The target is a DUF2492 family protein from Motilimonas, possibly a single domain of it.

Target sequence: MSNKVHVHDVLNMMSQSAEQYSTDSLIAAMQRTFGEDAQYRSCSQQGMDAAQAVSFLKGKGKFEGDDSGFTRKAGDTCSHS

Starting antibody Fv, numbered sequentially along each chain: VH: QVQLQQSDAELVKPGASVKISCKASGYTSTDLFIHWVKQKPEQGLEWIGYILIYSGSTKYNEKFKGKATLTADKSSSTAYMQLNSLTSEDSAVYFCKMSDPAYWGQGTTLTVSS VL: DIVMTQSQKFMSTSLGNRVSVTCKASQNIGNWLAWFQQKPGQSPKTLIYSASKRHSGVPDRFTGSGSGTDFTLTINNVQSEDLAEYFCQQDFFYPYTFGGGTKLEIK

This is the structural model for those sequences.
């Protein structure tokens, strides 16, 4: 059993706000929302800190925009629990 | 309007430690990241790490773990970088910077001379 | 770590010319690339973020292009105040890494 934050929860957090993010502001928002010591996971990777999770999402192409203001890219994602 | 003011140049002996400061002003967000960058004359720029001033959360470039320690005083919006066990390889200009908005401090020159 | 390579360490040009500074990443970094200008005796200044977006206050003669592994900063109509060193930096994965720099000389 894992108490880790799924990266999908990060994408959901981004969707709940009209806020646009930089890399730094997204890290800060994640730490405020999920805790400063939160660990993050995806289906394929565990044990990420917030900065690593943002880099993971960058690599998966999950953001739309640029570092002056990006949002979650639109599209369906499968939930899992 | 945002300013990052760094502490004055330092001349120190090998083996000593030094603490460089970076005070942010004109900024109103509580999400203040201060990144640190090293510049040697012939070797360009290296990213050292960041600190989120109000939480103390840090991330380090692995190359600088054990060399650099990042701390902050949130009441004064000041970030600090301590450099330990100084050698001539630590002689450089050290910058603090923000990325959002993009601002650089004026730099702090560290000279380690035997 | 992602290695950023600027193959030209020095470039020389005349006023009004067009120059291109190149930067190559050791792996695909999408558009997560910034360009900085550093004039002699000064702190670096952000010119371009996200490969092609000009930072506020940057003259139109500076343009960024490229994606993936190959990136270019183009300076059109070079001015005397463009005497500087130019660095690329990736902000795709930690640690962030910089290119070695390209010094632009006039004349």
């Amino acid at each position: 059993m894992s108490n880790k934050v799924h990266v999908h929860d990060v994408l959901n957090m981004m969707s709940q706000s009209a806020e646009q993010y930089s890399t730094d502001s997204l890290i800060a928002a994640m730490q405020r929302t999920f805790g400063e010591d939160a660990q993050y996971r995806s289906c394929s990777q565990q044990g990420m800190d917030a900065a690593q999770a943002v880099s993971f999402l960058k690599g998966k192409g999950k953001f739309e925009g640029d570092d002056s203001g990006f949002t979650r890219k639109a599209g369906d994602t499968c939930s899992h629990s | 309007q945002v300013q990052l003011q760094q502490s004055d140049a330092e001349l120190v002996k090998p083996g000593a430690s030094v603490k460089i400061s970076c005070k942010a002003s004109g900024y109103t967000s509580t999400d203040l990241f201060i990144h640190w960058v090293k510049q040697k004359p012939e070797q360009g720029l290296e990213w050292i790490g960041y600190i989120l001033i109000y939480s103390g959360s840090t991330k380090y470039n692995e190359k600088f773990k054990g060399k650099a320690t990042l701390t902050a005083d949130k009441s004064s919006s000041t970030a600090y970088m301590q450099l330990n066990s100084l050698t001539s390889e630590d002689s450089a200009v050290y910058f603090c910077k923000m990325s959002d908005p993009a601002y650089w401090g004026q730099g702090t020159t560290l000279t380690v001379s035997s | 770590d992602i290695v950023m390579t600027q193959s030209q360490k020095f470039m020389s040009t005349s006023l009004g010319n067009r120059v291109s500074v190149t930067c190559k990443a050791s792996q695909n970094i999408g558009n997560w690339l910034a360009w900085f200008q550093q004039k002699p005796g000064q702190s670096p200044k952000t010119l371009i973020y996200s490969a092609s977006k000009r930072h506020s206050g940057v003259p139109d003669r500076f343009t960024g292009s490229g994606s993936g592994t190959d990136f270019t900063l183009t300076i059109n109509n070079v001015q005397s105040e463009d005497l500087a060193e130019y660095f690329c930096q990736q902000d795709f994965f930690y640690p962030y890494t910089f290119g070695g720099g390209t010094k632009l000389e006039i004349k």

All structures and binding outcomes here come from prediction, and none is measured.

The first mutant has histidine in place of light Asp91, which hydrogen-bonds through its backbone to target Lys58 and sits near the like-charged target Asp67. Computed binding holds steady, and the starting sequence remains the working design. Histidine keeps the backbone bond and rests against Asp67, so removing this apparent repulsion seems insufficient by itself.

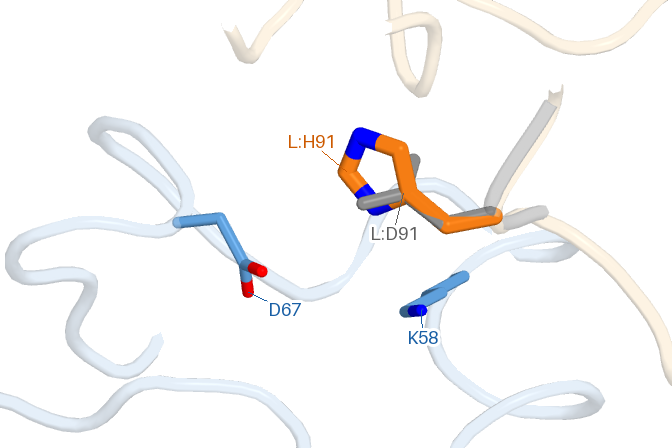
Histidine in place of light Asp91, with the old side chain gray, the new one orange, and target Lys58 and Asp67 blue. Throughout, dashed lines are the polar contacts of just the one model drawn; some don't hold up in repeat predictions, and the text doesn't count them.

Next is proline in place of heavy Ser57, a hydrogen-bond partner of target Gln31. Computed binding goes down sharply, and the change is dropped. The complex can no longer be placed with confidence. Proline lacks the hydroxyl and restricts the backbone, and either could unsettle this loop.

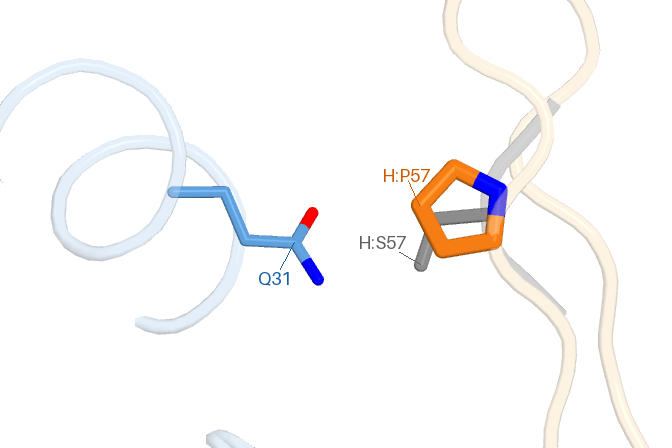
Proline in place of heavy Ser57, with target Gln31.

Asparagine goes in place of heavy Ser55, which only grazes target Gln31 and Glu36. Computed binding is about the same, so serine stays. The longer side chain hydrogen-bonds to Gln31 and meets Glu36, but light Phe92 loses its backbone bond to target Ser55, perhaps cancelling the gain.

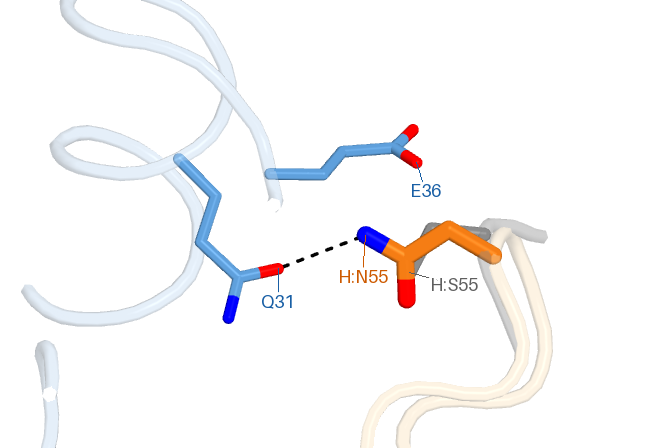
Asparagine in place of heavy Ser55, with target Gln31 and Glu36.

The next mutant combines leucine in place of heavy Phe33, glutamate in place of heavy Tyr50 and phenylalanine in place of light Tyr49. Phe33 lies against target Asp24, Ile27 and Ala28, Tyr50 brushes target Ile27 and Ala51, and Tyr49 hydrogen-bonds to target Ser68. Computed binding goes far down, and all three are discarded. No reliable arrangement emerges. Losing an aromatic face and adding charge beside a nonpolar patch are plausible causes, though neither is tested alone.

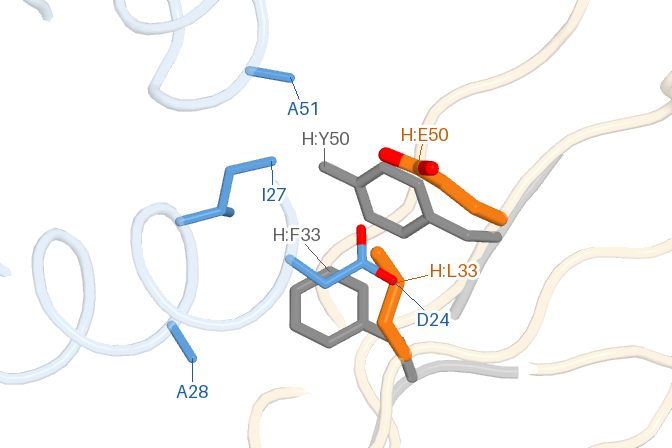
Leucine in place of heavy Phe33 and glutamate in place of heavy Tyr50, laid onto the working design's pose, with target Asp24, Ile27, Ala28 and Ala51.

Histidine in place of light Asp91 returns, joined by arginine in place of heavy Thr30 and aspartate in place of heavy Ser99. Thr30 has no lasting contact, Ser99 skims target Asp24, and Asp91 sits by target Lys58 and Asp67 as before. Computed binding goes up, making this the working design. Arg30 leans on target Arg32, Asp99 sits near Asp24, His91 keeps the backbone bond, and light Trp32 gains target Phe63. Both heavy changes bring like charges together, so the contacts explain the gain poorly.

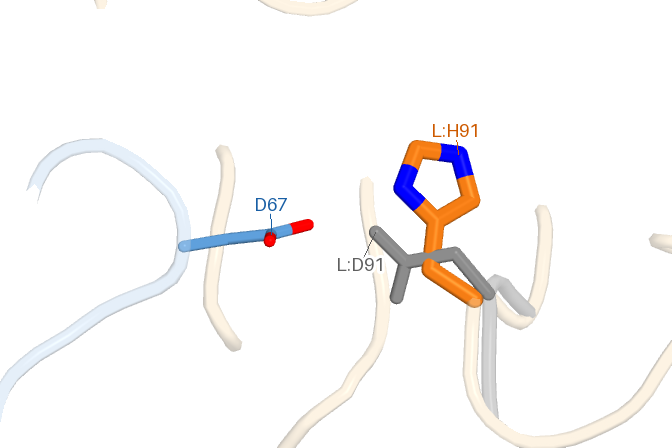
Histidine in place of light Asp91, with target Asp67.

Then comes proline in place of light Tyr49, a framework residue now touching target Asp66 and hydrogen-bonding to target Ser68. Up goes computed binding, and proline is carried forward. It makes no steady contact itself. However, light Asn31 bonds to the backbone of target Gly65, light Trp32 reaches Asp66 and light His91 meets target Asp67, while light Lys53 leaves Asp66. Removing the large ring may let this target loop settle differently.

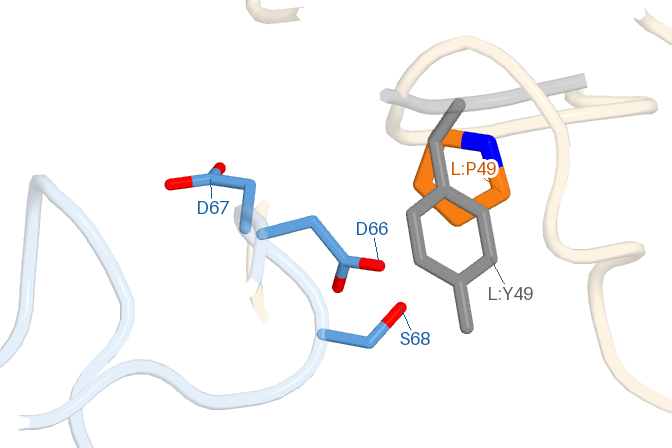
Proline in place of light Tyr49, with target Asp66, Asp67 and Ser68.

Asparagine is tried in place of light Ser50, which touches target Asp66 and hydrogen-bonds to the backbone of target Asp67. Computed binding goes down, so the working design keeps serine. Asparagine touches both aspartates but misses the bond. Light Asn31 loses target Gly65, and light Trp32 loses target Phe63 and Asp66, suggesting a poorer fit to the loop in this setting.

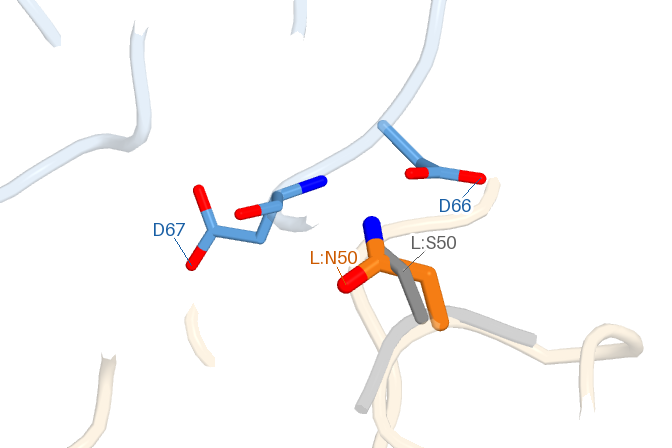
Asparagine in place of light Ser50, with target Asp66 and Asp67.

Asparagine in place of light Ser50 now comes with isoleucine in place of light Pro49 and valine in place of light Phe93. Ser50 holds target Asp66 and Asp67, Pro49 has no regular partner, and Phe93 rests on target Ser55. This time computed binding goes up, and all three enter the working design. Ile49 lies against Asp67 and target Ser68, Asn50 makes the bond to the Asp67 backbone, and Val93 still covers Ser55. Light His91 gains a hydrogen bond to Asp67 and light Lys53 regains Asp66, although light Asn31 loses target Gly65 and light Trp32 leaves Asp66. Asparagine's fit apparently depends on its companions, whose contributions cannot be separated.

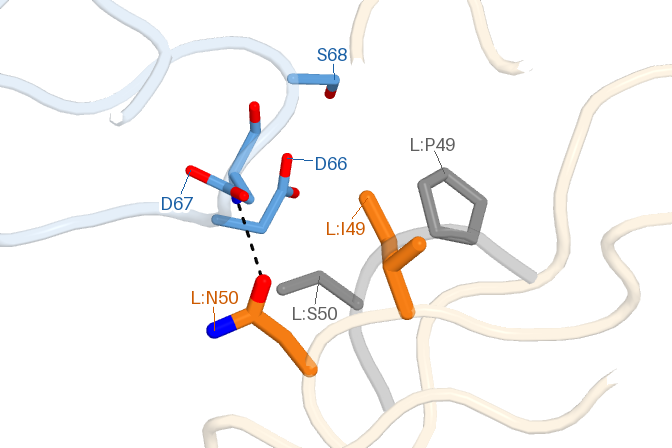
Asparagine in place of light Ser50 and isoleucine in place of light Pro49, with target Asp66, Asp67 and Ser68.

The following mutant has lysine in place of heavy Arg30, phenylalanine in place of light Tyr94 and leucine in place of light Tyr96. Arg30 touches target Arg32, Tyr94 covers target Ile27 and Ala51, and Tyr96 grazes target Thr23 and Lys58. The set is left behind because computed binding goes down. Phe94 preserves tyrosine's contacts, but Lys30 and Leu96 find no stable partners, and light His91 loses its bond to target Asp67. These losses may share the blame.

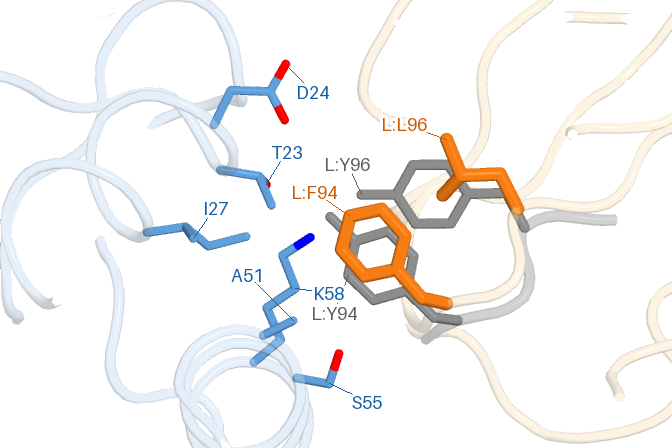
Phenylalanine in place of light Tyr94 and leucine in place of light Tyr96, with target Thr23, Asp24, Ile27, Ala51, Ser55 and Lys58.

Leucine alone goes in place of light Tyr94, over target Ile27 and Ala51. Computed binding hardly moves, and tyrosine stays. Leucine reaches only Ala51, heavy Lys59 loses that residue, and light Ile49 and His91 no longer press against target Asp67. Despite the thinner packing, an aromatic ring seems dispensable here.

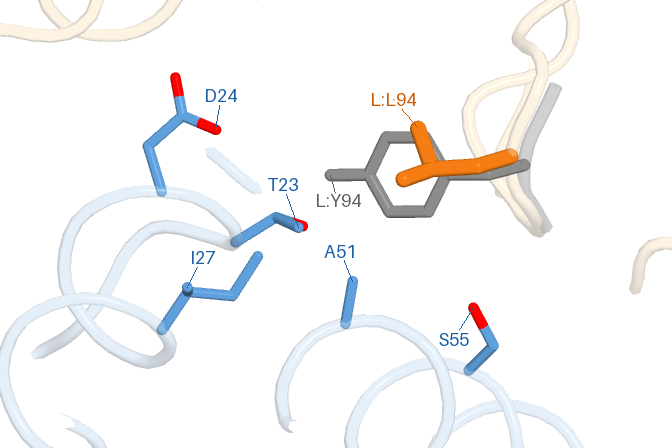
Leucine in place of light Tyr94, with target Thr23, Asp24, Ile27, Ala51 and Ser55.

Another mutant carries leucine in place of heavy Ser57, leucine in place of light Trp32 and lysine in place of light Phe92. Ser57 bonds to target Gln31, Trp32 spans target Lys58, Phe63, Asp67 and Phe70, and Phe92 covers Lys58 and target Gly59 while its backbone bonds to target Ser55. Computed binding goes down steeply, and none is kept. The modelled placement becomes uncertain. Lost aromatic surface, the missing hydroxyl or a positive charge beside Lys58 could each contribute.

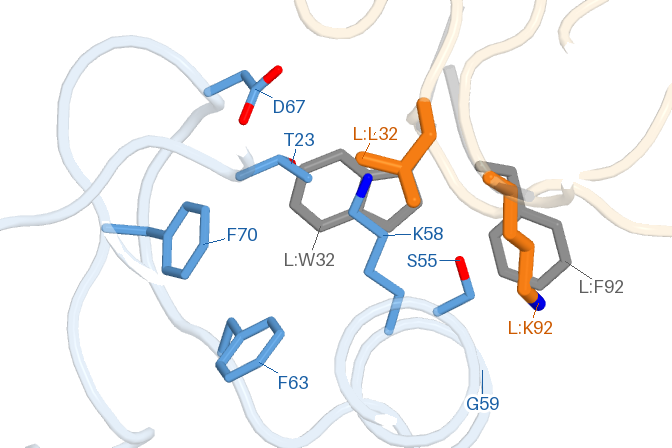
Leucine in place of light Trp32 and lysine in place of light Phe92, laid onto the working design's pose, with target Thr23, Ser55, Lys58, Gly59, Phe63, Asp67 and Phe70.

Glutamate goes in place of heavy Asp99, which sits near the like-charged target Asp24. With computed binding essentially level, aspartate remains. Glutamate lies against Asp24 and keeps the negative charge, so side-chain length seems to matter little here.

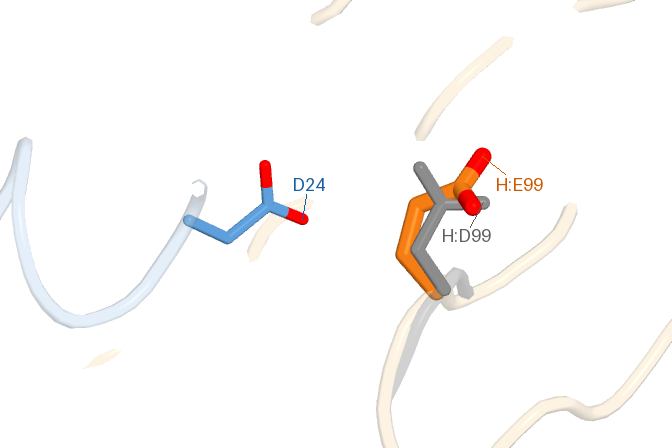
Glutamate in place of heavy Asp99, with target Asp24.

Next come phenylalanine in place of heavy Leu52, valine in place of light Ile49 and phenylalanine in place of light Asn50. Leu52 touches target Ala28, Ile49 meets target Asp67 and Ser68, and Asn50 touches target Asp66 and bonds to the Asp67 backbone. Computed binding goes down a long way, and the working design stands. Phe52 adds target Gln31, and heavy Asp31 and Ser55 gain contacts. However, Val49 loses its hold, Phe50 keeps only Asp66, and light Val93 leaves target Ser55. A weaker light-chain grip may outweigh the heavy-chain gains.

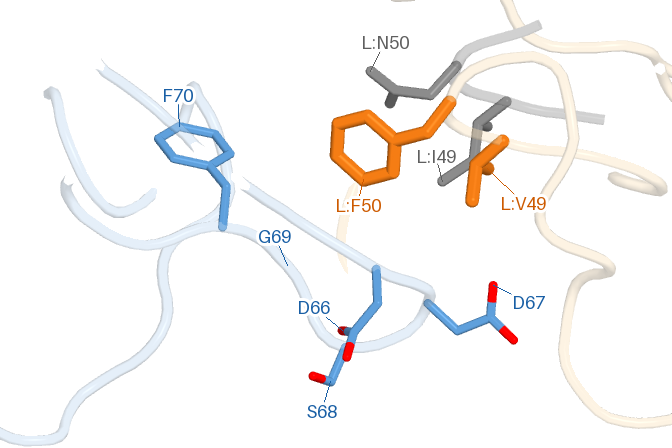
Phenylalanine in place of light Asn50 and valine in place of light Ile49, with target Asp66, Asp67, Ser68, Gly69 and Phe70.

Glutamate is tried in place of light Ile49, against target Asp67 and Ser68. Computed binding goes down, and isoleucine is retained. Glutamate hydrogen-bonds to Ser68 but brings its charge near target Asp66. Light His91 loses its bond to Asp67, and heavy Leu52 leaves target Ala28. Repulsion from the acidic loop probably costs more than the new bonding returns.

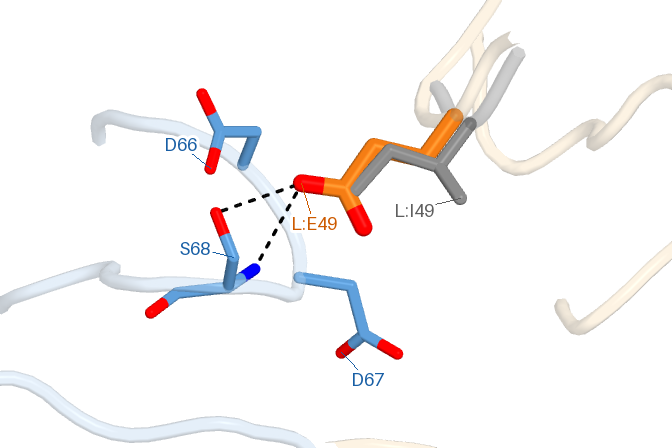
Glutamate in place of light Ile49, with target Asp66, Asp67 and Ser68.

A further mutant has glycine in place of heavy Asp100, leucine in place of light Ile49 and arginine in place of light Tyr94. Asp100 touches target Ser22, Ile49 meets target Asp67 and Ser68, and Tyr94 covers target Ile27 and Ala51. Computed binding goes down markedly, and the changes are set aside. Gly100 only brushes Asp67, Leu49 shifts to target Asp66, and Arg94 forms a salt bridge with target Asp24. Heavy Phe33 loses Ile27 and target Ala28, and heavy Asp31 also leaves Ala28, so the salt bridge likely cannot offset the lost helix packing.

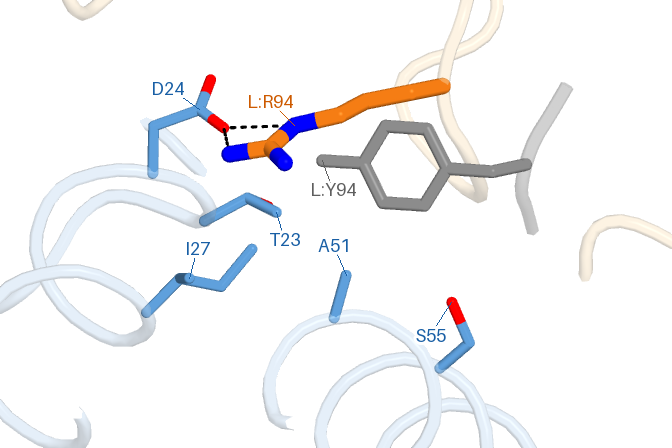
Arginine in place of light Tyr94, with target Thr23, Asp24, Ile27, Ala51 and Ser55.

The best design carries heavy Arg30 and Asp99 with light Ile49, Asn50, His91 and Val93. Its computed binding is far above the start's, and its interface is confidently predicted.

Final sequence: VH: QVQLQQSDAELVKPGASVKISCKASGYTSRDLFIHWVKQKPEQGLEWIGYILIYSGSTKYNEKFKGKATLTADKSSSTAYMQLNSLTSEDSAVYFCKMDDPAYWGQGTTLTVSS VL: DIVMTQSQKFMSTSLGNRVSVTCKASQNIGNWLAWFQQKPGQSPKTLIINASKRHSGVPDRFTGSGSGTDFTLTINNVQSEDLAEYFCQQHFVYPYTFGGGTKLEIK

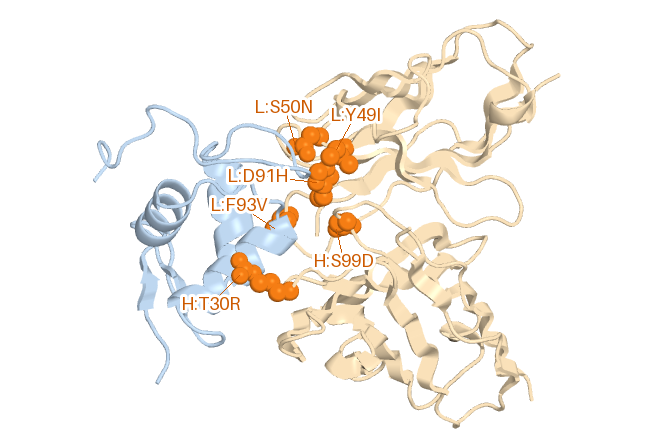
The final complex, with the target pale blue, the binder pale orange and side chains that differ from the start as orange spheres.

The predictions favor nonpolar cover over target Ile27, Ala28 and Ala51, supplied by heavy Phe33 and Leu52 and light Tyr94, where leucine also serves. Polar partners surround it: heavy His35 for target Asp24, heavy Ser57 for target Gln31, heavy Asp31 for target Arg32, and heavy Lys59 for target Asp49. Light Trp32 and Phe92 provide aromatic surface around target Lys58, although their importance is never isolated.

At the target's acidic Asp66 to Ser68 loop, the modelled preference is for uncharged isoleucine at light 49, hydrogen-bonding side chains at light 50 and 91, and positive light Lys53 beside Asp66. These choices interact, since asparagine at light 50 fares poorly when introduced alone beside light Pro49.

The predictions argue against proline at heavy 57, glutamate at light 49, and combinations that strip aromatic contacts or trade helix packing for a salt bridge.